Engineer: The target is the regulatory protein RecX from Shewanella: MNHALASLARRDHSRNELKLKLLAKGHNALDIERVLDECEAKGYLNDSRYGASVVRSSVLKGHGAARARQAMIAKGLDKEVIQHNLEGCEVDWYAQARAKALKKFGATKPVDAKDRAKRIRYLAGQGFSFDEIAHALDFDPYDME

The starting antibody Fv is: VH: QVQLQESGPGLVKPSETLSLTCTVSGFKVLYGHLHWVRQAPGKGLEWLGVIDEDGTISYNTPFTSRLTISVDTSKNQFSLKLSSVTAADTAVYYCARSVHRGLEHWGQGTLVTVSS VL: EIVLTQSPDFQSVTPKEKVTITCRASQSVITLLHWYQQKPDQSPKLLIKHANDRASGIPSRFSGSGSGTDFTLTINSLEAEDAATYYCQQSRSYPYTFGQGTKLEIK

Here is the predicted structure of the unmutated complex.
Amino acid sequence: MNHALASLARRDHSRNELKLKLLAKGHNALDIERVLDECEAKGYLNDSRYGASVVRSSVLKGHGAARARQAMIAKGLDKEVIQHNLEGCEVDWYAQARAKALKKFGATKPVDAKDRAKRIRYLAGQGFSFDEIAHALDFDPYDME
Amino acid sequence: QVQLQESGPGLVKPSETLSLTCTVSGFKVLYGHLHWVRQAPGKGLEWLGVIDEDGTISYNTPFTSRLTISVDTSKNQFSLKLSSVTAADTAVYYCARSVHRGLEHWGQGTLVTVSS
Amino acid sequence: EIVLTQSPDFQSVTPKEKVTITCRASQSVITLLHWYQQKPDQSPKLLIKHANDRASGIPSRFSGSGSGTDFTLTINSLEAEDAATYYCQQSRSYPYTFGQGTKLEIK
């Protein structure tokens, strides 16, 4: 219990993240589960709350939803919590993508198809979906011309 | 140039099936989201359904039992079938395309009248 | 489903005046709200996408604002050609829904 509370006093954790810390300190697995259950019951652990903070951090970094998803996976959050946080968040991912494009490329439009592809690849790497990128760069990604 | 064109019979008898085709040019069907929207005379716009780029179809709730949206990639067309029609189904029918979630491209619409 | 309520239903307006049309959503659509203009016997035309982003070729007198549940379309200096019916539409979730429309006429 004391090691769990000390870690949580420093910052929030996912259940799995704290579990791995306590295992690394040599605690018994059954005792760990009991401590984690008590922390959840008292509100010291809440995976949904932690997921929301990870999304907020990803937004501050100028990342899209795919990178926010990867960040939550890396923090040990399960698929249901991750999906709930992404579906329920009020983040305007289209505005995010446009802000990121503006910061990287300025207010200029792509000069040709090669420049457009380069910009698409950059924004995809930042975690934006294709429709968010199309909005950000103001183009039709399926234009035959 | 992106273009959409509705075609089909202008008159359909009650209880029969209304069948319309949207022919698209300037893009391949399923490159974007394709929608059907209708407008009864003197009334507002009513969204009927969509086919997404992966072929997933979503219908407006009142139409789930009567409406079928399908695609023919070889003809670059997508289609609407509305079964068991009544006079309430009389409307101008539009096909439309979205890429950024707004409906950027619209066909000119075709009037379908349901009458004996 | 998300219900969109426009206000007013009808407005008669003098040229060069400012016009404001509102759209209220029954639940948040973030900024996934779009505005269309429809002239008699014509297809709808996209004016504003994503609450405030003017579509290509739309005159600068048209602007949109809002987020969440409350949205506004503004025509800063009305022209005779702007006589039309205006619709808002949400794209946050299926089914997509339209407002009931606002008809503008010129005095």

How does it sit?

Analyst: Every structure and outcome here is computed, with no assay behind it. Numbering runs sequentially along each chain, and HC and LC mark the antibody's heavy and light chains.

The site is acidic. HC Arg97, LC Lys49 and LC Arg92 form salt bridges with RecX Asp140, Asp138 and Glu90 respectively, while LC Asp53 pairs with RecX Arg98. CDR-L1 lies along RecX Glu90, Asp92 and Tyr94. HC His100, HC Arg101 and LC His50 gather around the target's helical Tyr94 and His135, and HC Tyr31 meets its Tyr142.

Engineer: What does HC Tyr31Ile + LC Leu32Ile do?

Analyst: The modelled interaction gets much weaker. The original residues rest against RecX Tyr142 and Tyr94 respectively. Isoleucine changes the shape at both spots, but the variant has no reliable placement to show which matters.

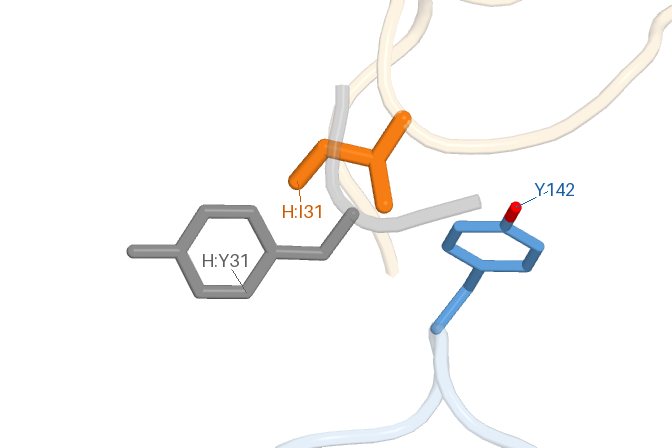
HC Tyr31Ile beside RecX Tyr142, with the old side chain gray, the new one orange and the target blue. These views use one predicted model apiece and draw its polar contacts as dashes; the text goes by what most predictions agree on, which may be fewer bonds.

Engineer: And HC Tyr31Met + LC His50Gln?

Analyst: Predicted binding is far weaker. Flexible chains replace two rings, one against RecX Tyr142 and the other against its Tyr94 and His135. Lost aromatic packing is plausible, though the new contacts are uncertain.

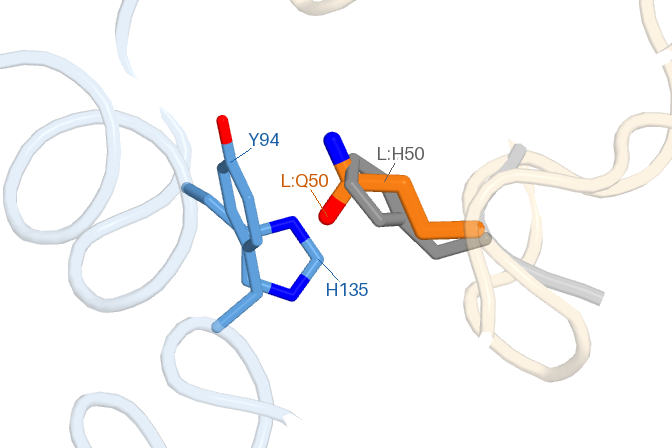
LC His50Gln near RecX Tyr94 and His135.

Engineer: What about LC Ser28Lys + LC Ile30Lys?

Analyst: That greatly weakens the modelled interaction, leaving no dependable pose. LC Ser28 originally hydrogen-bonds to RecX Glu90, and LC Ile30 lies against RecX Glu90 and Asp92. Lysines look complementary to these acids, but charge alone seems insufficient.

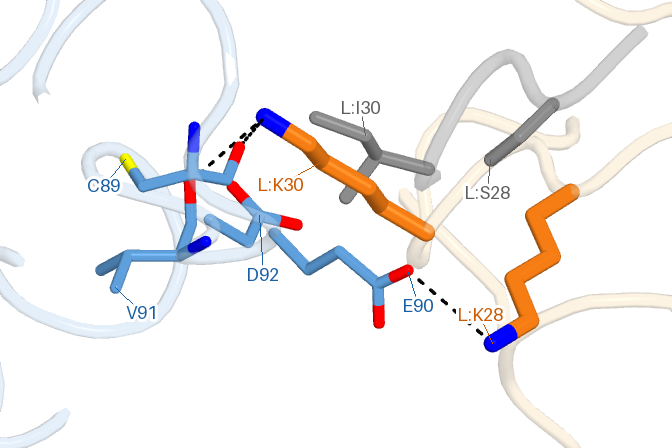
LC Ser28Lys + LC Ile30Lys beside RecX Glu90 and Asp92.

Engineer: How does HC Lys28Trp + LC Ile30Asn + LC Arg92Lys fare?

Analyst: It comes out much weaker in the prediction. HC Lys28 has no steady target contact, so disturbing LC Ile30's packing or LC Arg92's salt bridge is the likelier cause. The variant cannot be placed well enough to check.

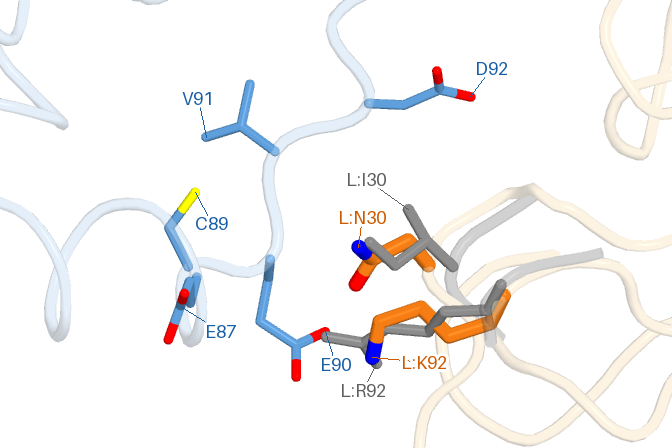
LC Ile30Asn + LC Arg92Lys near RecX Glu87, Glu90 and Asp92.

Engineer: And HC Lys28Tyr + HC Tyr31Ile + LC Ile30Ser?

Analyst: Computed binding weakens sharply, and the pose is unresolved. Serine offers less surface than isoleucine to RecX Glu90 and Asp92, but the ring against RecX Tyr142 goes too, so no mutation is isolated.

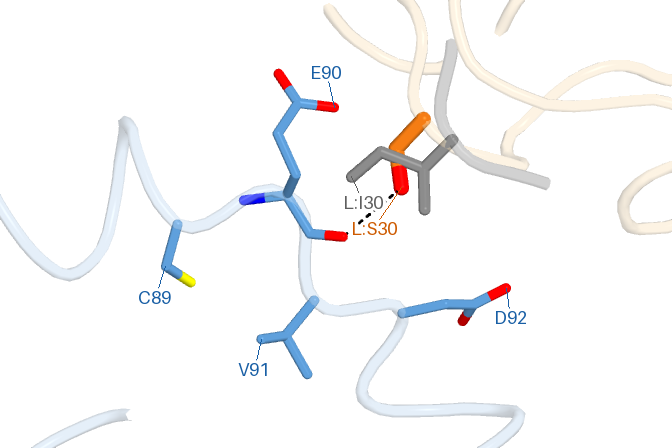
LC Ile30Ser beside RecX Cys89 through Asp92.

Engineer: What happens with HC Phe27Asp + HC His100Tyr + LC Ile30Phe?

Analyst: The modelled interaction is far weaker, with no trustworthy arrangement. HC His100 originally hydrogen-bonds to the backbone of RecX Ala134 and Phe139, while HC Phe27 grazes RecX Tyr142. Larger rings may crowd the interface, and aspartate may suit the acidic surface poorly.

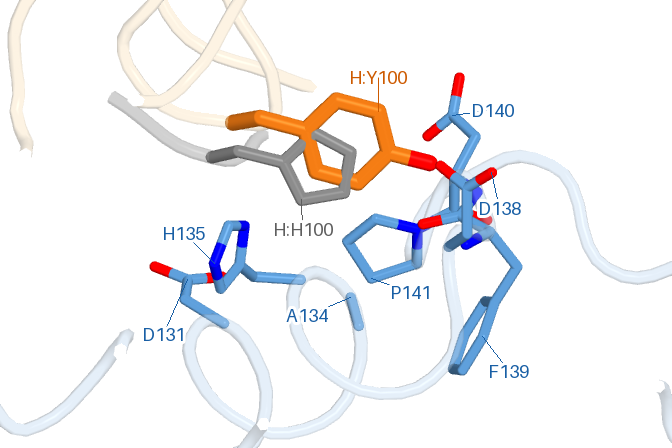
HC His100Tyr among RecX Ala134, His135 and Phe139.

Engineer: What about HC Tyr31Lys + LC Ile30Leu?

Analyst: Much weaker predicted binding results. A charged chain replaces the ring against RecX Tyr142, while the change beside RecX Glu90 and Asp92 is conservative. That makes lysine the suspect, although no credible pose confirms it.

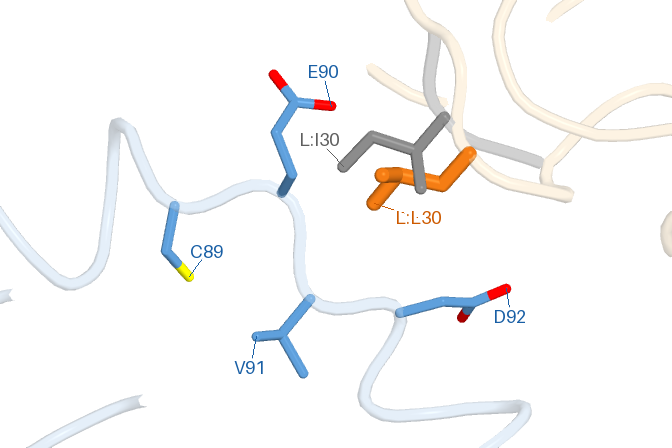
LC Ile30Leu near RecX Glu90 and Asp92.

Engineer: And HC Leu30Ile + HC Tyr31Ile + LC Ile30Leu?

Analyst: The modelled interaction is about unchanged, so the start remains the running best. HC Ile31 and LC Leu30 keep their predecessors' partners, and HC position 30 still has no steady contact. Hydrogen bonds rearrange: HC His100 trades RecX Ala134 for Asp131, and HC Arg101 loses its bond to RecX Tyr94. Gains and losses may cancel.

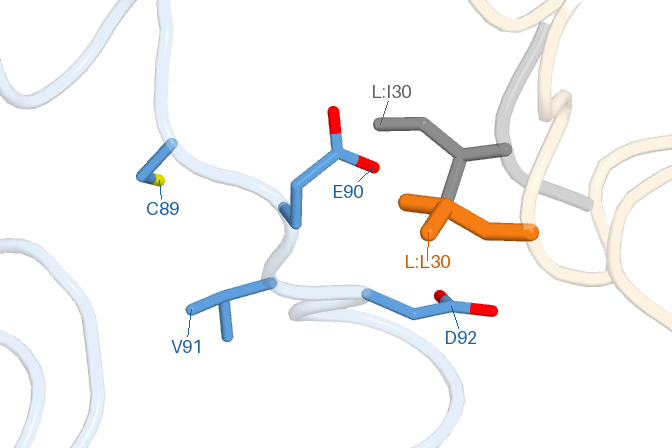
LC Ile30Leu alongside RecX Cys89 through Asp92.

Engineer: How about HC Arg97Asn + LC Ile30Leu + LC Leu32Ile?

Analyst: The modelled interaction gets stronger, making this the running best. HC Asn97 gives up the salt bridge to RecX Asp140 and settles against Tyr142. That target tyrosine also gains HC Val2 and HC Phe27 as neighbours, while HC Tyr31 switches from packing to a backbone hydrogen bond with it.

This enclosure may outweigh a looser CDR-L1, where LC Leu30 loses RecX Glu90, LC Ile32 only brushes RecX Asp92, and LC Ser28 loses its hydrogen bond. No single mutation can take the credit. HC Tyr31Ile and LC Leu32Ile now each appear tolerable, and the contacts don't explain their earlier result together.

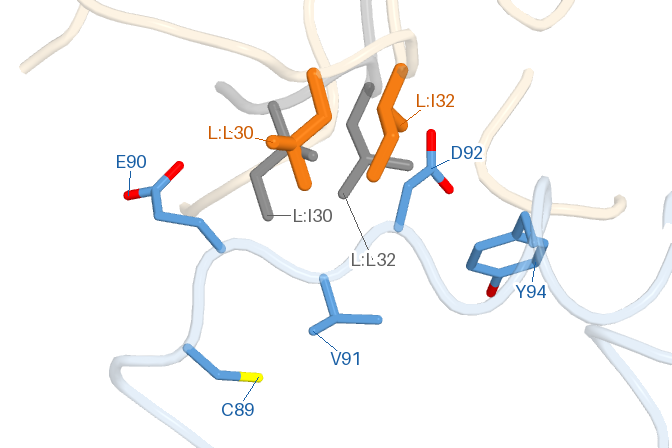
LC Ile30Leu + LC Leu32Ile near RecX Glu90, Asp92 and Tyr94.

Engineer: From there, what does HC His100Ala + LC Ser28Asn do?

Analyst: Predicted binding becomes far stronger, and both mutations join the running best. HC Ala100 drops histidine's hydrogen bonds to the backbone of RecX His135 and Phe139, but still nestles against the target's Tyr94 and His135 and keeps its own backbone bond to RecX Asp131.

LC Asn28 hydrogen-bonds to RecX Glu90, which serine scarcely reaches in the preceding design, although LC Arg92 loses its salt bridge. Alanine's easier fit, asparagine's longer reach, or both could be responsible.

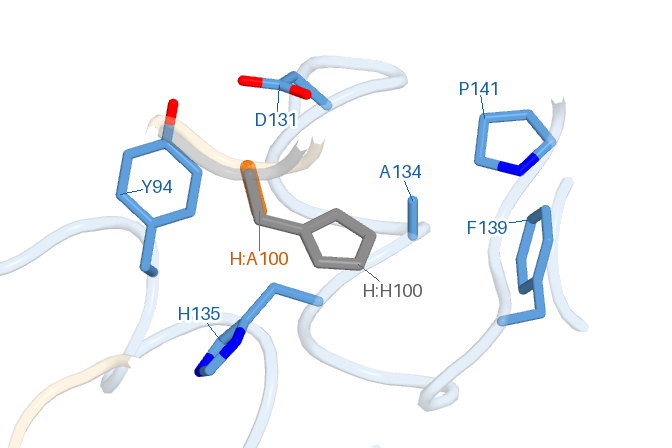
HC His100Ala among RecX Tyr94, Asp131 and His135.

Engineer: And LC Leu30Asn + LC Arg92His?

Analyst: Against the new running best, the modelled interaction weakens. LC Asn30 keeps contact with RecX Asp92 but loses Glu90, while LC position 92 only skims the target before and after. Reduced packing at LC position 30 seems the likelier cause.

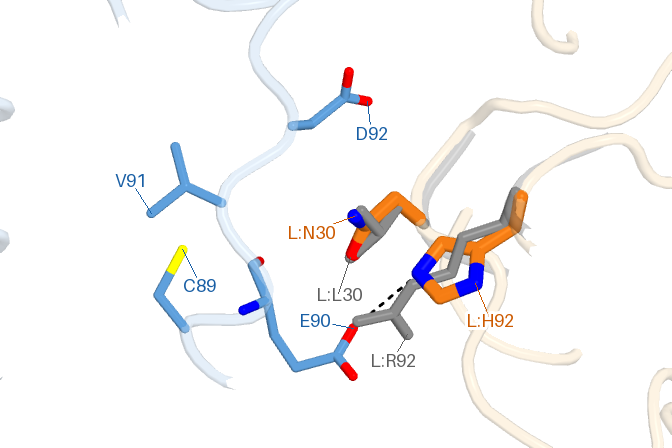
LC Leu30Asn + LC Arg92His beside RecX Glu90 and Asp92.

Engineer: What about HC Ala100Ile + LC Leu30Arg + LC His50Phe?

Analyst: Computed binding is much weaker, and no pose is convincing. HC Ala100 and LC His50 both lie against RecX Tyr94 and His135, where extra bulk may not fit. Arginine also replaces the leucine covering the target's acidic loop.

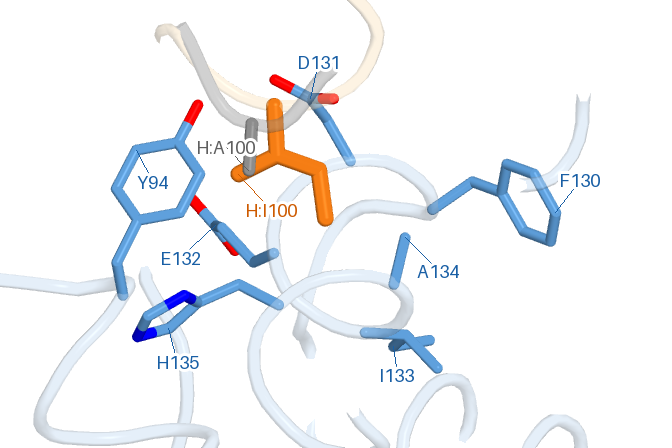
HC Ala100Ile, overlaid on the earlier design's pose, near RecX Tyr94, Asp131 and His135.

Engineer: How does HC Tyr31Met + HC Arg101Tyr compare?

Analyst: It weakens the modelled interaction greatly, leaving the placement uncertain. HC Tyr31 bonds to RecX Tyr142 through its backbone, which methionine could in principle preserve. HC Arg101 both leans on and hydrogen-bonds to RecX Tyr94, so replacing it may cost more.

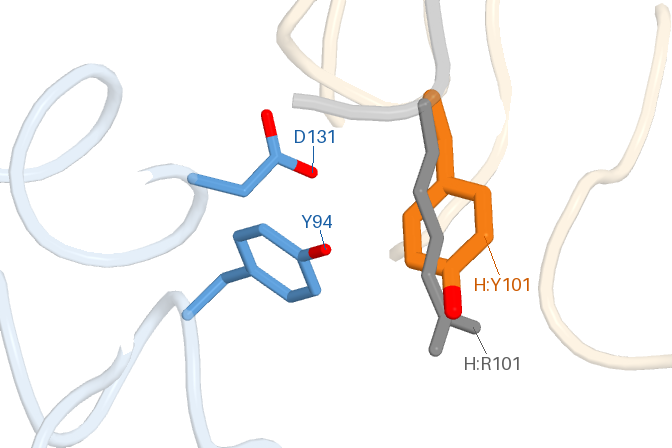
HC Arg101Tyr, overlaid on the earlier design's pose, beside RecX Tyr94 and Asp131.

Engineer: And HC Phe27Tyr + HC Arg101Ile + LC Leu30Met?

Analyst: The prediction is for far weaker binding. HC Tyr27 still meets RecX Tyr142, LC Met30 adds RecX Val91, and HC Ile101 touches RecX Tyr94 and His135. However, arginine's hydrogen bond disappears, HC Tyr31 and HC Asn97 lose their contacts with RecX Tyr142, and HC Val99 leaves RecX Asp140. Added packing apparently cannot compensate.

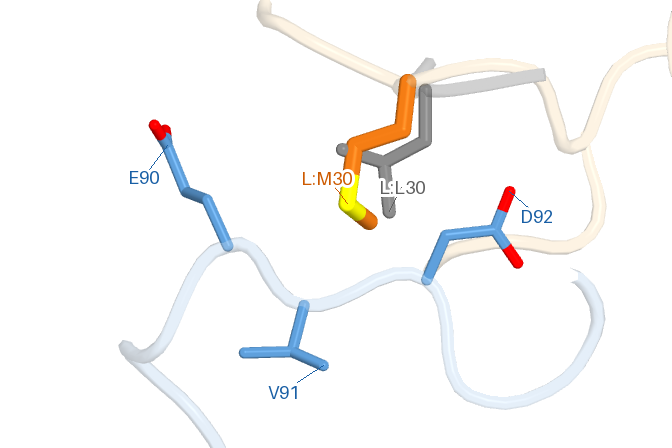
LC Leu30Met against RecX Glu90, Val91 and Asp92.

Engineer: What comes of LC Ile32Lys + LC Lys49Asn + LC His50Ile?

Analyst: A much weaker modelled interaction, without a reliable pose. The mutations remove the charge pairing with RecX Asp138 and the ring against RecX Tyr94 and His135, and put lysine at a marginal contact. Any of these could contribute.

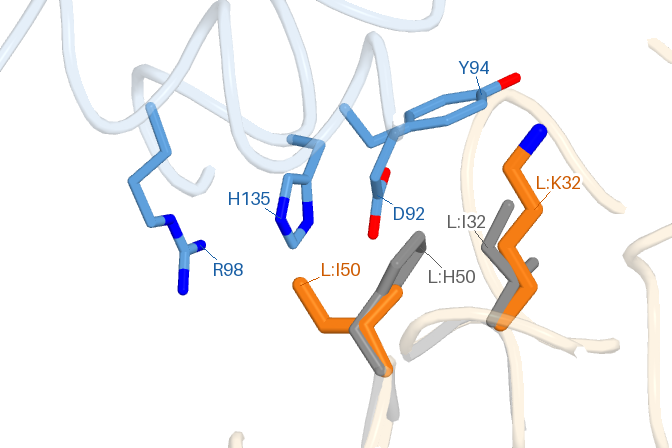
LC Ile32Lys + LC His50Ile, overlaid on the earlier design's pose, near RecX Asp92, Tyr94 and His135.

Engineer: And HC Phe27Ser + LC Leu30Phe?

Analyst: Predicted binding gets weaker. HC Ser27 hardly reaches RecX Tyr142, though HC Tyr31 resumes packing there. LC Phe30 adds RecX Val91, but LC Asn28 loses its bond to RecX Glu90. The missing HC ring or that lost bond may explain the decline.

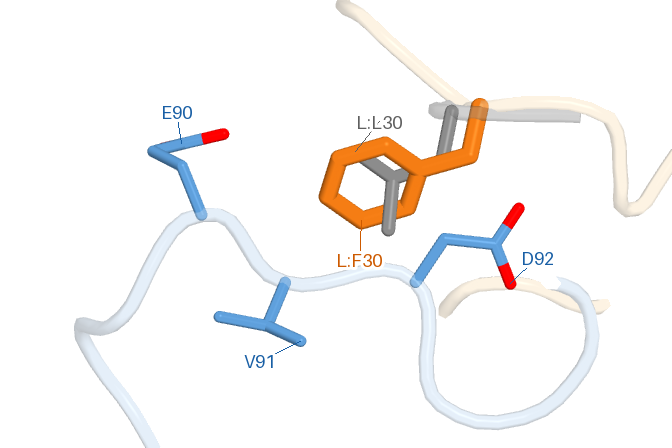
LC Leu30Phe beside RecX Glu90, Val91 and Asp92.

Engineer: Which design is best overall?

Analyst: The one carrying HC Arg97Asn + HC His100Ala + LC Ser28Asn + LC Ile30Leu + LC Leu32Ile. Its modelled interaction is far stronger than the start's, with moderate confidence in the interface.

Its sequence is: VH: QVQLQESGPGLVKPSETLSLTCTVSGFKVLYGHLHWVRQAPGKGLEWLGVIDEDGTISYNTPFTSRLTISVDTSKNQFSLKLSSVTAADTAVYYCANSVARGLEHWGQGTLVTVSS VL: EIVLTQSPDFQSVTPKEKVTITCRASQNVLTILHWYQQKPDQSPKLLIKHANDRASGIPSRFSGSGSGTDFTLTINSLEAEDAATYYCQQSRSYPYTFGQGTKLEIK

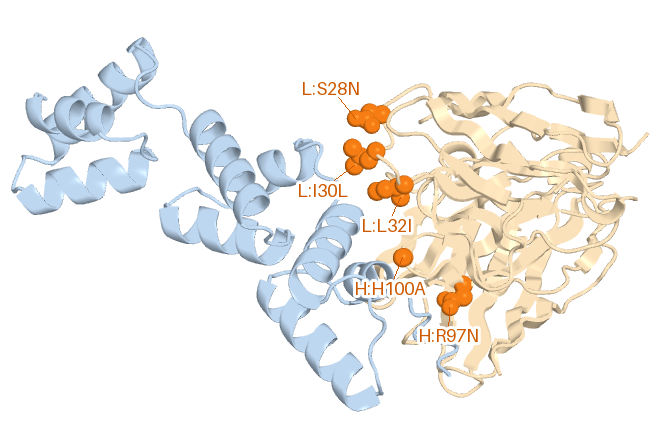
The final complex, with RecX pale blue, the antibody pale orange and side chains that differ from the start as orange spheres.

Engineer: What does RecX want from a binder?

Analyst: Because mutations come in groups, individual preferences are inferences. Around RecX Tyr94 and His135, the predictions favor small HC Ala100, hydrogen-bonding HC Arg101 and the ring of LC His50. They favor surrounding RecX Tyr142 with HC Val2, HC Phe27, HC Asn97 and the backbone of HC Tyr31.

Along RecX Glu90 and Asp92, they favor neutral hydrogen-bond donors, LC Asn28 and LC Thr31, flanking aliphatic LC Leu30. LC Lys49 and LC Asp53 retain salt bridges to RecX Asp138 and Arg98.

They argue against adding positive charges to CDR-L1 simply because the target is acidic, putting bulk at HC position 100, or trading hydrogen bonds for more hydrophobic contact.